Nanobody design against a bacterial SnoaL-like domain-containing protein

Target sequence: MSAAETRRAMERWYDDMWSKKAFELVPEIAGPVYTRHEPNGTRAITAEEYRDQLLQFGPNLDVQELTYRLVVEDDMVTAIGRWKLNGAVQHWVQAFRVQNGKLVETWLSGIASDCEW

Starting nanobody, numbered sequentially along the chain: QVQLVESGGGLVQAGGSLRLSCAASRSMSAFYIVGWYRQAPGKQRELVADITDKGSTNYADSVKGRFTIARDNAKNTAYLQMNSLKPEDTAVYYCNAKFYAVTIISLWGQGTQVTVSS

Backbone model:
């Protein structure tokens, strides 16, 4: 799988899905299972379940100023990102595994809130 | 839109008890942590207690031994049992729930007043 295909999947994820809150796109970009490694544990969730969670919370979310850089190696991509969520600036690092052009796994992480990148 | 609605606040005599409830309009199982914060007039909002989806609890030192937090995912509700109440517990109590998306996302309730008379 090419780095260009991986970059396009991540660009759809951030530029279309997150920046526009187009959560209906989640099953097109991720899945069918989208495993999430979160600080409190791992959950195996379908792309449709994740879409439905984001649709529930979407009206509570004001997403602005989302920017990111991608580091891609084979089936892995790491995003180094920044957004303003509900008025608060947040910086983060998130890794993903991509298989057959879809996001199938992610690792959530963060970086210090008072840094710039 | 998900809403968190607090109930169970009110006026109580010192030494009394109250039980706060926080009802979520959607599935509470999506929240990795649910908790209670309080804000007295002229003070900053402070954590009172929280509970993870795995059942681990955390309490502010000022309430340990007096307050107990619980969550019931089947009923989409979290509870704060407040015993041995003191006038300094007087505050607006806010439910907070967090889930992971890209970062941690917080949702807040509207608050419920607790007033403890001496």
């Amino acid at each position: 799988m090419s780095a260009a295909e991986t970059r396009r999947a991540m660009e759809r994820w951030y530029d279309d899905m997150w920046s526009k809150k187009a959560f209906e796109l989640v099953p097109e970009i991720a899945g069918p299972v989208y495993t999430r490694h979160e600080p409190n544990g791992t959950r195996a969730i379908t792309a449709e379940e994740y879409r439905d969670q984001l649709l529930q919370f979407g009206p509570n979310l004001d997403v602005q100023e989302l920017t990111y850089r991608l580091v891609v190696e084979d089936d892995m991509v790491t995003a180094i990102g920044r957004w303003k969520l509900n008025g608060a600036v947040q910086h983060w690092v998130q890794a993903f595994r991509v298989q057959n052009g879809k996001l199938v796994e992610t690792w959530l992480s963060g970086i210090a809130s008072d840094c710039e990148w | 839109q998900v809403q968190l609605v607090e109930s169970g606040g009110g006026l109580v005599q010192a030494g009394g008890s109250l039980r706060l409830s926080c009802a979520a309009s959607r599935s509470m199982s999506a929240f990795y942590i649910v908790g209670w914060y309080r804000q007295a007039p002229g003070k900053q909002r402070e954590l009172v207690a929280d509970i993870t989806d795995k059942g681990s609890t955390n309490y502010a030192d000022s309430v340990k031994g007096r307050f107990t937090i619980a969550r019931d995912n089947a009923k989409n509700t979290a509870y704060l049992q407040m015993n041995s109440l003191k006038p300094e517990d007087t505050a607006v109590y806010y439910c907070n729930a967090k889930f992971y998306a890209v970062t941690i996302i917080s949702l807040w309730g509207q608050g419920t007043q607790v007033t403890v008379s001496s």

All structures and binding outcomes here are model predictions, and experiments might show otherwise.

The first candidate swaps Val102→Ile in the binder's CDR3, where valine rests against the target's Trp18, Trp83 and Trp92. Predicted binding is about the same, so the starting design remains the incumbent, the best so far. Isoleucine also reaches the target's Tyr14, suggesting that this aromatic pocket has room for another methyl group but gains little from it.

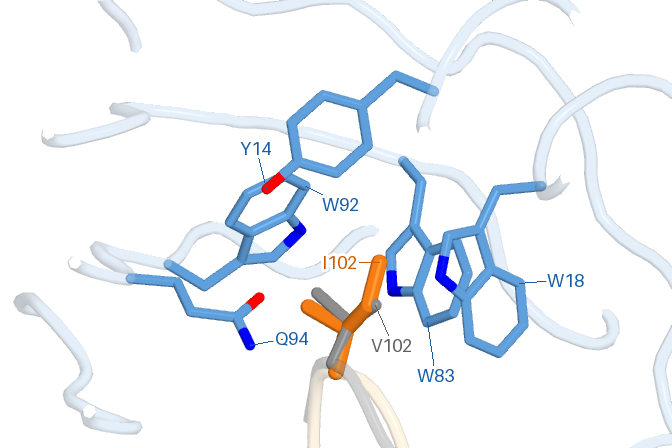
Val102→Ile among the target's Tyr14, Trp18, Trp83 and Trp92, with the old side chain gray, the new one orange and target residues blue. Only one of the repeated predictions is pictured each time, with dashes for its possible hydrogen bonds; the description keeps to bonds found in a majority of the models.

Next come Arg26→Lys and Tyr32→Phe in CDR1. The arginine grazes the target's Gln56, and the tyrosine lies against its Asn40. This is a comparable predicted binder and is not kept. Lysine sits closer to Gln56 and phenylalanine still meets Asn40, so the conservative swaps seem to preserve what was there.

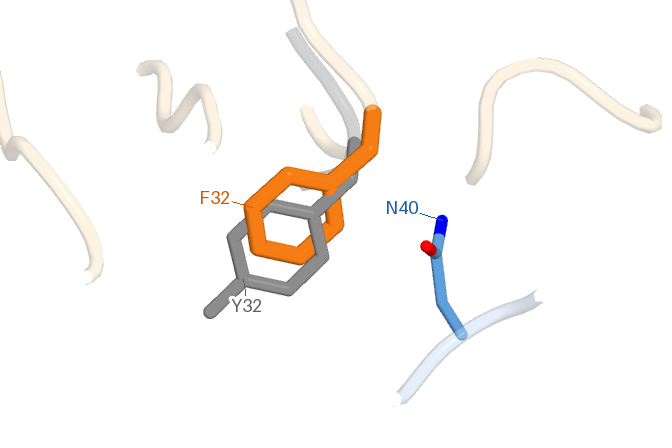
Tyr32→Phe beside the target's Asn40.

Ile104→Val shortens a CDR3 residue that only brushes the target's Gln90. Expected binding hardly moves, and the incumbent stays. Valine brushes Gln90 too, so there was probably little to lose.

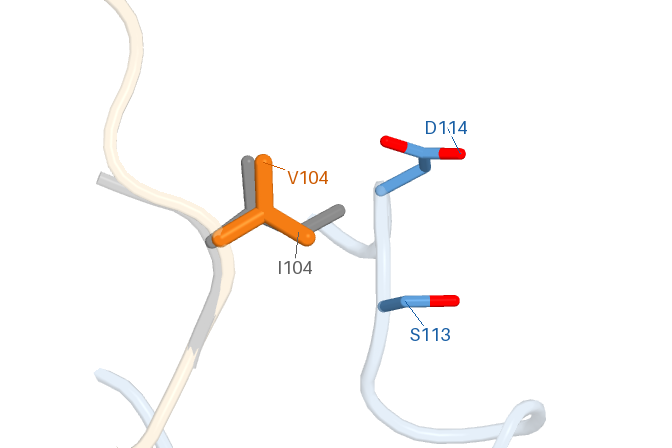
Ile104→Val with the target's Ser113 and Asp114.

Val102→Phe puts a ring where valine meets the target's Trp18, Trp83 and Trp92. The candidate is expected to be a weaker binder and is dropped. Phenylalanine reaches the same residues as isoleucine did, Tyr14 included, while the binder's Gln1 loses the target's Pro59. The rigid ring may be too bulky to settle comfortably in the pocket.

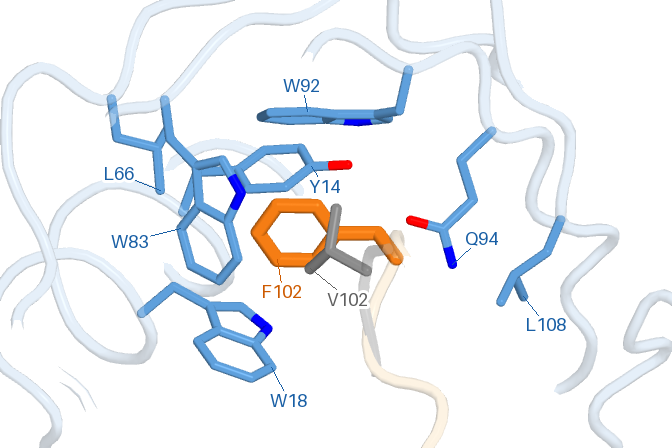
Val102→Phe amid the target's Tyr14, Trp18, Trp83 and Trp92.

Ser27→Ala and Tyr32→Asn in CDR1 now accompany Val102→Ile. On the target, the serine skims Gln56, the tyrosine leans on Asn40 and the valine sits among the tryptophans. The result is a better predicted binder and becomes the incumbent.

Ala27 still skims Gln56, Asn32 lightly meets the target's Glu38, Asn40 and Arg43, and Ile102 adds Tyr14. The binder's Arg26 gains a hydrogen bond to the Gln56 backbone, its Tyr100 backbone bonds to the target's Arg36, and its Ile105 reaches Trp83. Since Ile102 alone was neutral, the CDR1 swaps probably contribute, though their shares cannot be separated.

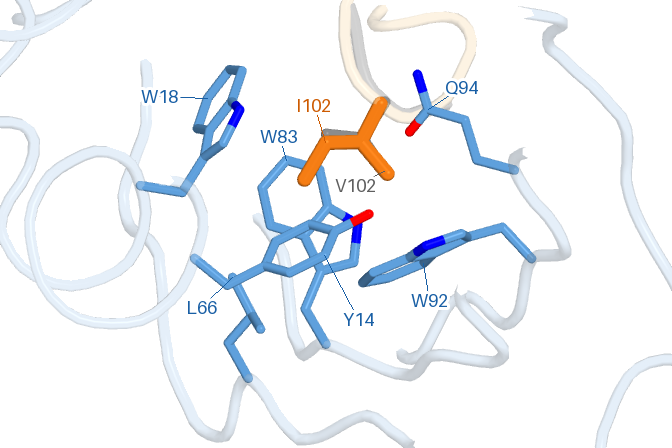
Val102→Ile with the target's Tyr14, Trp18, Leu66, Trp83 and Trp92.

Ile102→Pro and Ile105→Val both alter CDR3. Ile102 occupies the aromatic pocket, and Ile105 touches the target's Leu61, Trp83 and Leu85. Predicted binding is essentially unchanged, and neither swap is retained. Proline keeps the tryptophans but not Tyr14, while valine keeps only Leu85. The binder's Ala101 loses its bond to the target's Arg36, a loss perhaps offset by its new contact with Trp83 and a hydrogen bond from the binder's Asn32 to the target's Glu38.

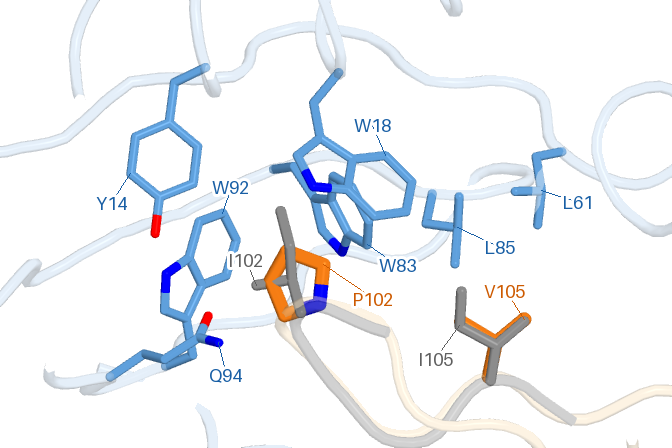
Ile102→Pro and Ile105→Val near the target's Trp18, Leu61, Trp83, Leu85 and Trp92.

Another CDR3 candidate combines Phe99→Leu, Tyr100→Lys and Ile104→Tyr. Phe99 meets the target's Phe57, Tyr100 covers its Glu38, Pro39 and Asn40, and Ile104 grazes its Pro39 and Gln90. This poorer predicted binder is set aside. Leucine holds Phe57, lysine keeps the backbone bond to Arg36 but trades Asn40 for the target's Leu108, and Tyr104 finds no lasting partner. The flat rings at 99 and 100 may cover these surfaces better than flexible chains do.

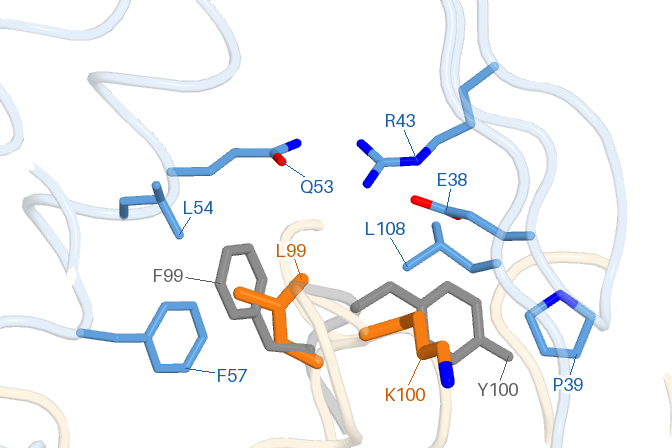
Tyr100→Lys and Phe99→Leu beside the target's Glu38, Pro39, Phe57 and Leu108.

Ile33→Ala in CDR1 is paired with Ile105→Val. Ile33 has only a glancing contact with the target's Asn40, and Ile105 lies against its Leu61, Trp83 and Leu85. The pair is expected to make a stronger binder and takes over as incumbent.

Ala33 has no steady target contact, and Val105 keeps both leucines. The binder's Ala27 settles against the target's Gln56, and the backbones of its Ala30 and Asn32 bond to the target's Gln53 and Asn40, respectively. Less bulk may let CDR1 seat more closely, though neither swap is tested alone.

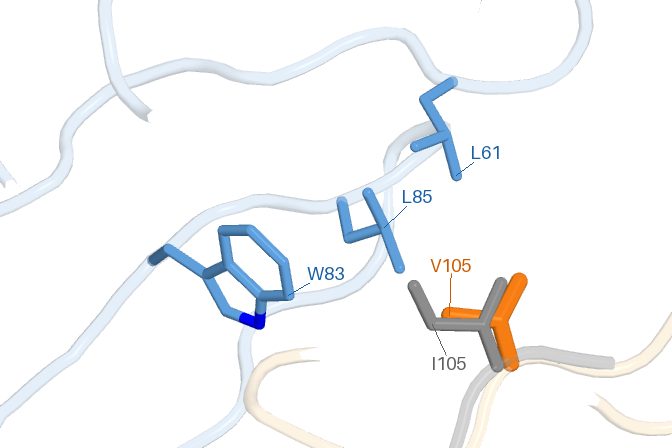
Ile105→Val next to the target's Leu61, Trp83 and Leu85.

Ala27→Tyr, Phe99→Tyr and Tyr100→Ile are tried together. On the target, Ala27 touches Gln56 and Phe99 touches Phe57 and Leu61, while Tyr100 spans Glu38 to Asn40 and Leu108, its backbone bonding to Arg36 and Tyr50. Expected to be a weaker binder, the candidate is discarded. Tyr27 spreads onto the target's Asp52 and Gln53, and Tyr99 exchanges Leu61 for Leu54, but Ile100 gives up Asn40, Tyr50 and Leu108. The binder's Gln1, Arg26 and Ala30 also lose hydrogen bonds, so the added coverage may come at the cost of overall fit.

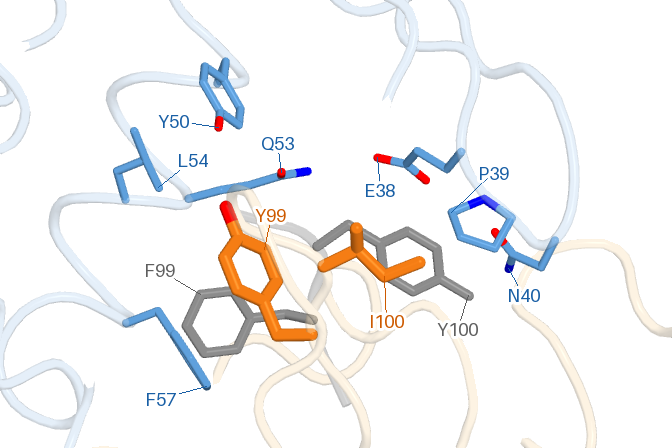
Tyr100→Ile and Phe99→Tyr with the target's Glu38, Pro39, Asn40, Leu54 and Phe57.

The following candidate carries Asn32→Tyr, Ala101→Gln and Ile102→Val. Asn32 bonds to the target's Asn40 and Gln53, Ala101 touches its Trp18 and bonds through the backbone to Arg36, and Ile102 fills the pocket. It is a far poorer predicted binder, and the incumbent holds. Tyr32 merely brushes Asn40, and Val102 loses Tyr14. Gln101 keeps Arg36 but leaves Trp18 for the target's Tyr50 and Leu54. Valine and isoleucine were earlier interchangeable at 102, so suspicion falls on the lost polar bonds at 32 and the larger side chain at 101.

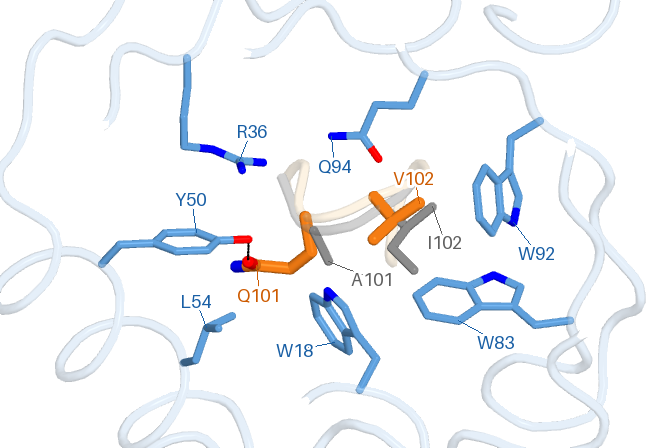
Ile102→Val and Ala101→Gln near the target's Trp18, Arg36, Tyr50, Leu54 and Trp83.

Lys54→Asn in CDR2 joins Phe99→Pro and Ile102→Val. The lysine bonds to the backbone of the target's Thr42, the phenylalanine meets its Phe57 and Leu61, and the isoleucine sits in the pocket. This one is expected to be a much weaker binder and goes no further. The whole nanobody shifts on the target: Asn54 has no stable partner, Pro99 retains only Phe57, and Val102 now meets just Trp18 and Leu61. Proline's constrained backbone may reshape CDR3, while asparagine is probably too short to reach Thr42.

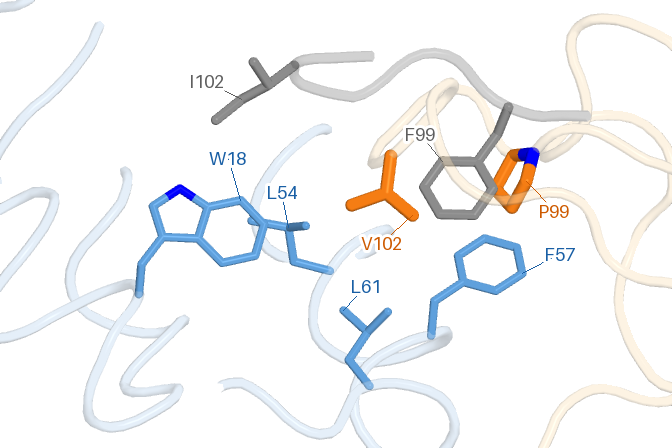
Ile102→Val and Phe99→Pro by the target's Trp18, Leu54, Phe57 and Leu61, with the old binder laid onto the new pose.

Phe99→Leu, Tyr100→Leu and Thr103→Ser all fall in CDR3. Phe99 contacts the target's Phe57 and Leu61, and Tyr100 covers its Glu38 to Asn40 loop. Thr103 bonds to the target's Gln90 and rests on Trp92. The candidate is a poorer predicted binder and is not adopted. Leu99 keeps only Phe57 and Leu100 only Glu38, while Ser103 bonds to Gln90 and Trp83 but leaves Trp92. Each swap removes nonpolar surface, a plausible shared cause.

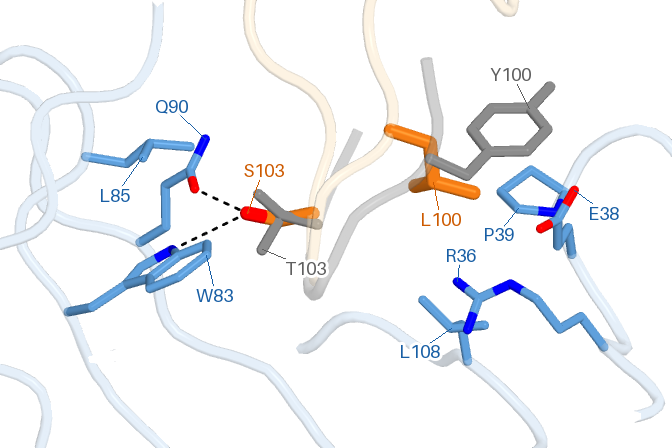
Tyr100→Leu and Thr103→Ser with the target's Arg36, Glu38, Pro39, Trp83 and Gln90.

Ala27→Ser adds a hydroxyl to a CDR1 residue resting against the target's Gln56. The design is expected to be a weaker binder, so alanine stays. The serine's backbone bonds to Gln56, but the binder's Arg26 loses its own bond there, and its Asn32 and Tyr100 lose bonds to the target's Gln53 and Tyr50. A small rearrangement of the loop may be responsible.

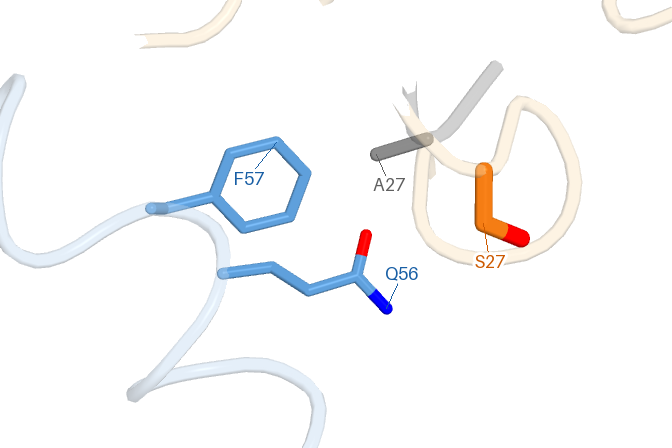
Ala27→Ser beside the target's Gln56 and Phe57.

Phe31→Tyr, Asp53→Ser and Thr103→Ile span the three CDRs. Phe31 lies on the target's Phe57, Asp53 bonds to its Asn40, and Thr103 bonds to its Gln90 beside Trp92. A far poorer predicted binder results, leaving the incumbent in place. Tyr31 keeps Phe57, but Ser53 loses touch with the target. Ile103 meets Trp83, Gln90 and Trp92 yet has no hydroxyl to offer. The missing hydrogen bonds may outweigh the extra nonpolar contact.

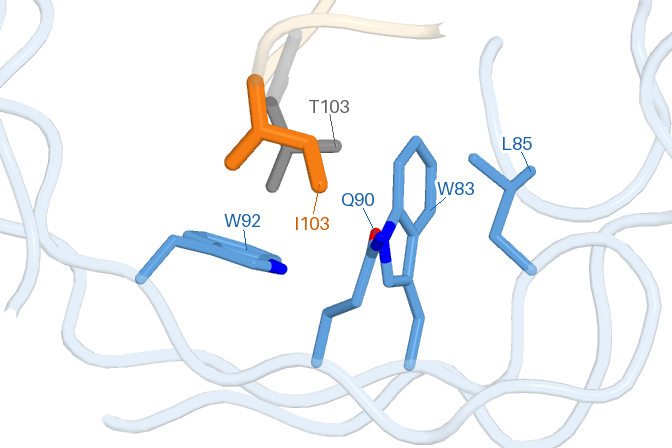
Thr103→Ile among the target's Trp83, Leu85, Gln90 and Trp92.

Ala30→Ile enlarges a CDR1 residue that touches the target's Phe57 and bonds through its backbone to Gln53. The candidate is expected to be a stronger binder and becomes the incumbent. Isoleucine gives up that bond but lies across the target's Gln53, Gln56 and Phe57. The binder's Phe99 moves from the target's Leu61 to Gln53 and Leu54, and its Asn32 now bonds to Glu38 in place of Gln53. The larger side chain probably covers a stretch of helix that alanine left exposed.

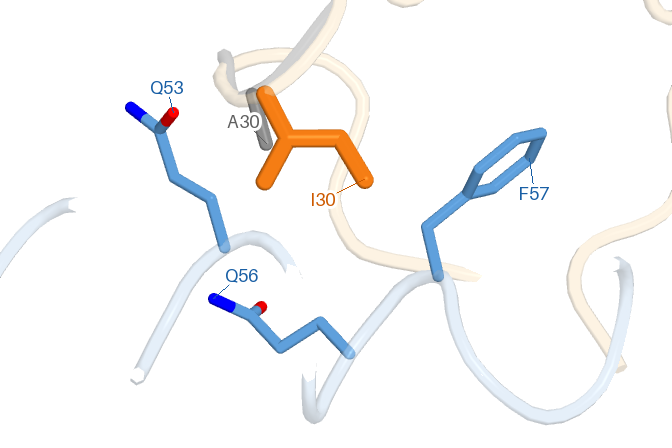
Ala30→Ile against the target's Gln53, Gln56 and Phe57.

Ala27→Ser is tried on this incumbent, where alanine still touches the target's Gln56. It is a similar predicted binder and is not kept. Serine only grazes Gln56, and the binder's Arg26 again loses its bond. The earlier penalty evidently depends on context, and Ile30 may now steady this part of the loop.

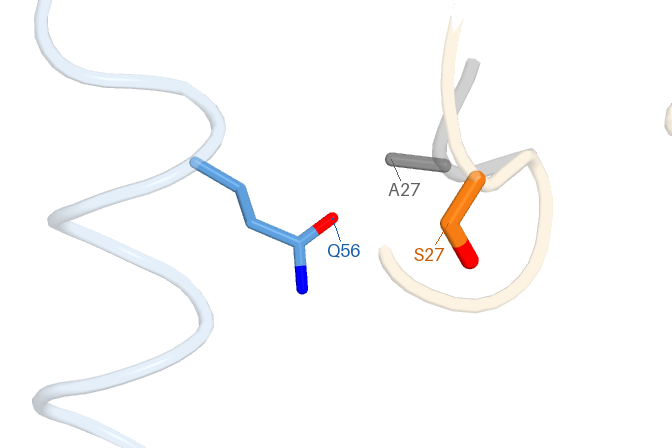
Ala27→Ser next to the target's Gln56.

Arg26→Ala, Phe31→Tyr and Thr103→Asp come as a set. On the target, Arg26 bonds to the Gln56 backbone, Phe31 meets Phe57, and Thr103 engages Gln90 and Trp92. The set is expected to give a much weaker binder and is dropped. Ala26 makes no lasting contact, Tyr31 keeps Phe57, and Asp103 keeps Trp92 without the Gln90 bond. The binder's Gln1 also lets go of the target's Pro59 and Asn60. Lost anchors and a charge beside tryptophan are both plausible causes.

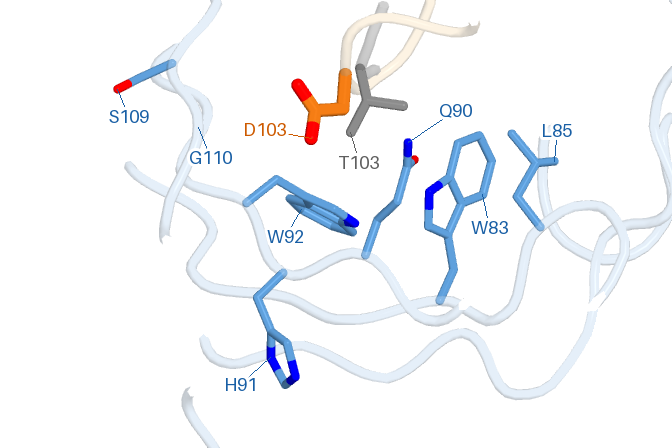
Thr103→Asp near the target's Trp83, Leu85, Gln90 and Trp92.

Ala101→Ile and Thr103→Ser flank the pocket residue. Ala101 meets the target's Trp18 and Arg36, and Thr103 its Gln90 and Trp92. This is a far poorer predicted binder, so neither swap stays. Ile101 adds the target's Leu61 and Trp83, while Ser103 keeps the Gln90 bond but loses Trp92. The binder's Gln1 and Arg26 lose hydrogen bonds, and its Val105 leaves the target's Leu85. Extra bulk at 101 may disturb the seating, although the missing threonine methyl could matter too.

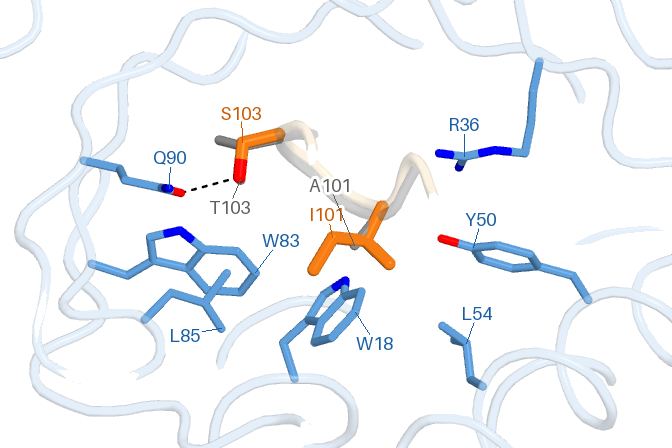
Ala101→Ile and Thr103→Ser with the target's Trp18, Arg36, Trp83 and Gln90.

Ile30→Val trims the side chain lying across the target's Gln53, Gln56 and Phe57. The candidate is expected to be a much weaker binder, and isoleucine is retained. Valine misses Gln56, and the binder's Val105 loses the target's Phe57 and Leu85, while its Val2 and Leu107 gain Phe57. Reach seems to matter here, but the contacts do not fully explain so large a drop.

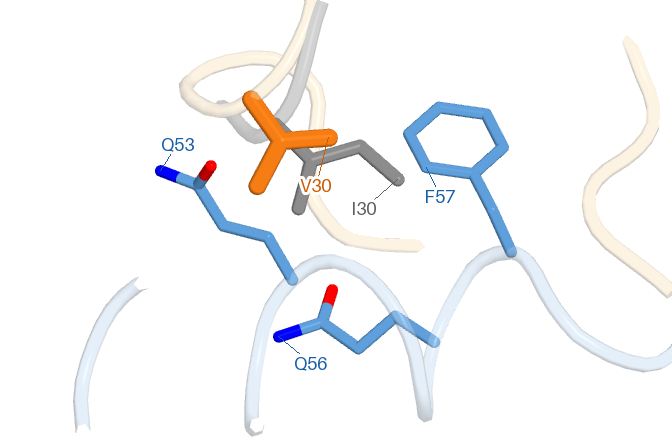
Ile30→Val by the target's Gln53, Gln56 and Phe57.

The best design overall carries Ser27→Ala, Ala30→Ile, Tyr32→Asn, Ile33→Ala, Val102→Ile and Ile105→Val. It is a far better predicted binder than the start, with a confidently modelled interface.

Final sequence: QVQLVESGGGLVQAGGSLRLSCAASRAMSIFNAVGWYRQAPGKQRELVADITDKGSTNYADSVKGRFTIARDNAKNTAYLQMNSLKPEDTAVYYCNAKFYAITIVSLWGQGTQVTVSS

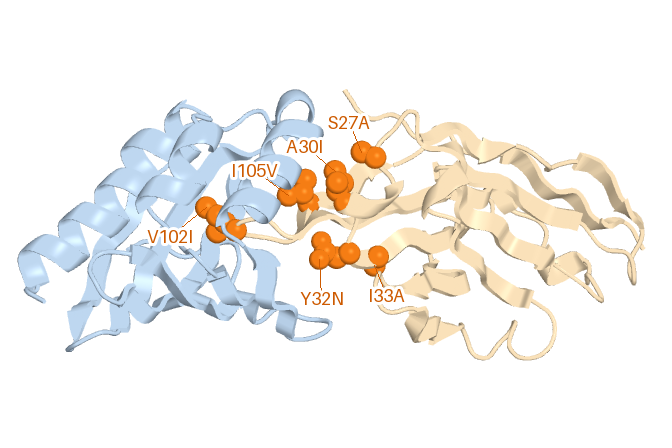
The final complex, with the target pale blue, the binder pale orange and the side chains that differ from the start as orange spheres.

The predictions favor a compact nonpolar residue at binder position 102, such as isoleucine or valine, in the pocket formed by the target's Tyr14, Trp18, Trp83 and Trp92. On the target's helix from Gln53 to Phe57, they favor the binder's Ile30, supported by Ala27, Phe31 and Phe99. Binder position 105 suits a branched nonpolar side chain against the target's Leu61 and Leu85.

Around these patches, the favored binder keeps Tyr100 over the target's Glu38 to Asn40 loop, a small Ala101 by Trp18, and backbone bonds from both to Arg36. Its Thr103 offers a hydroxyl to the target's Gln90 and a methyl toward Trp92. The binder's Gln1, Arg26, Asn32 and Lys54 supply further hydrogen bonds.

The clearest things to avoid are phenylalanine at 102 and valine at 30, each tested alone. Losing the rings at 99 and 100, enlarging 101, or replacing Phe31 or Thr103 also accompanies weaker predicted binding, though only in combined swaps.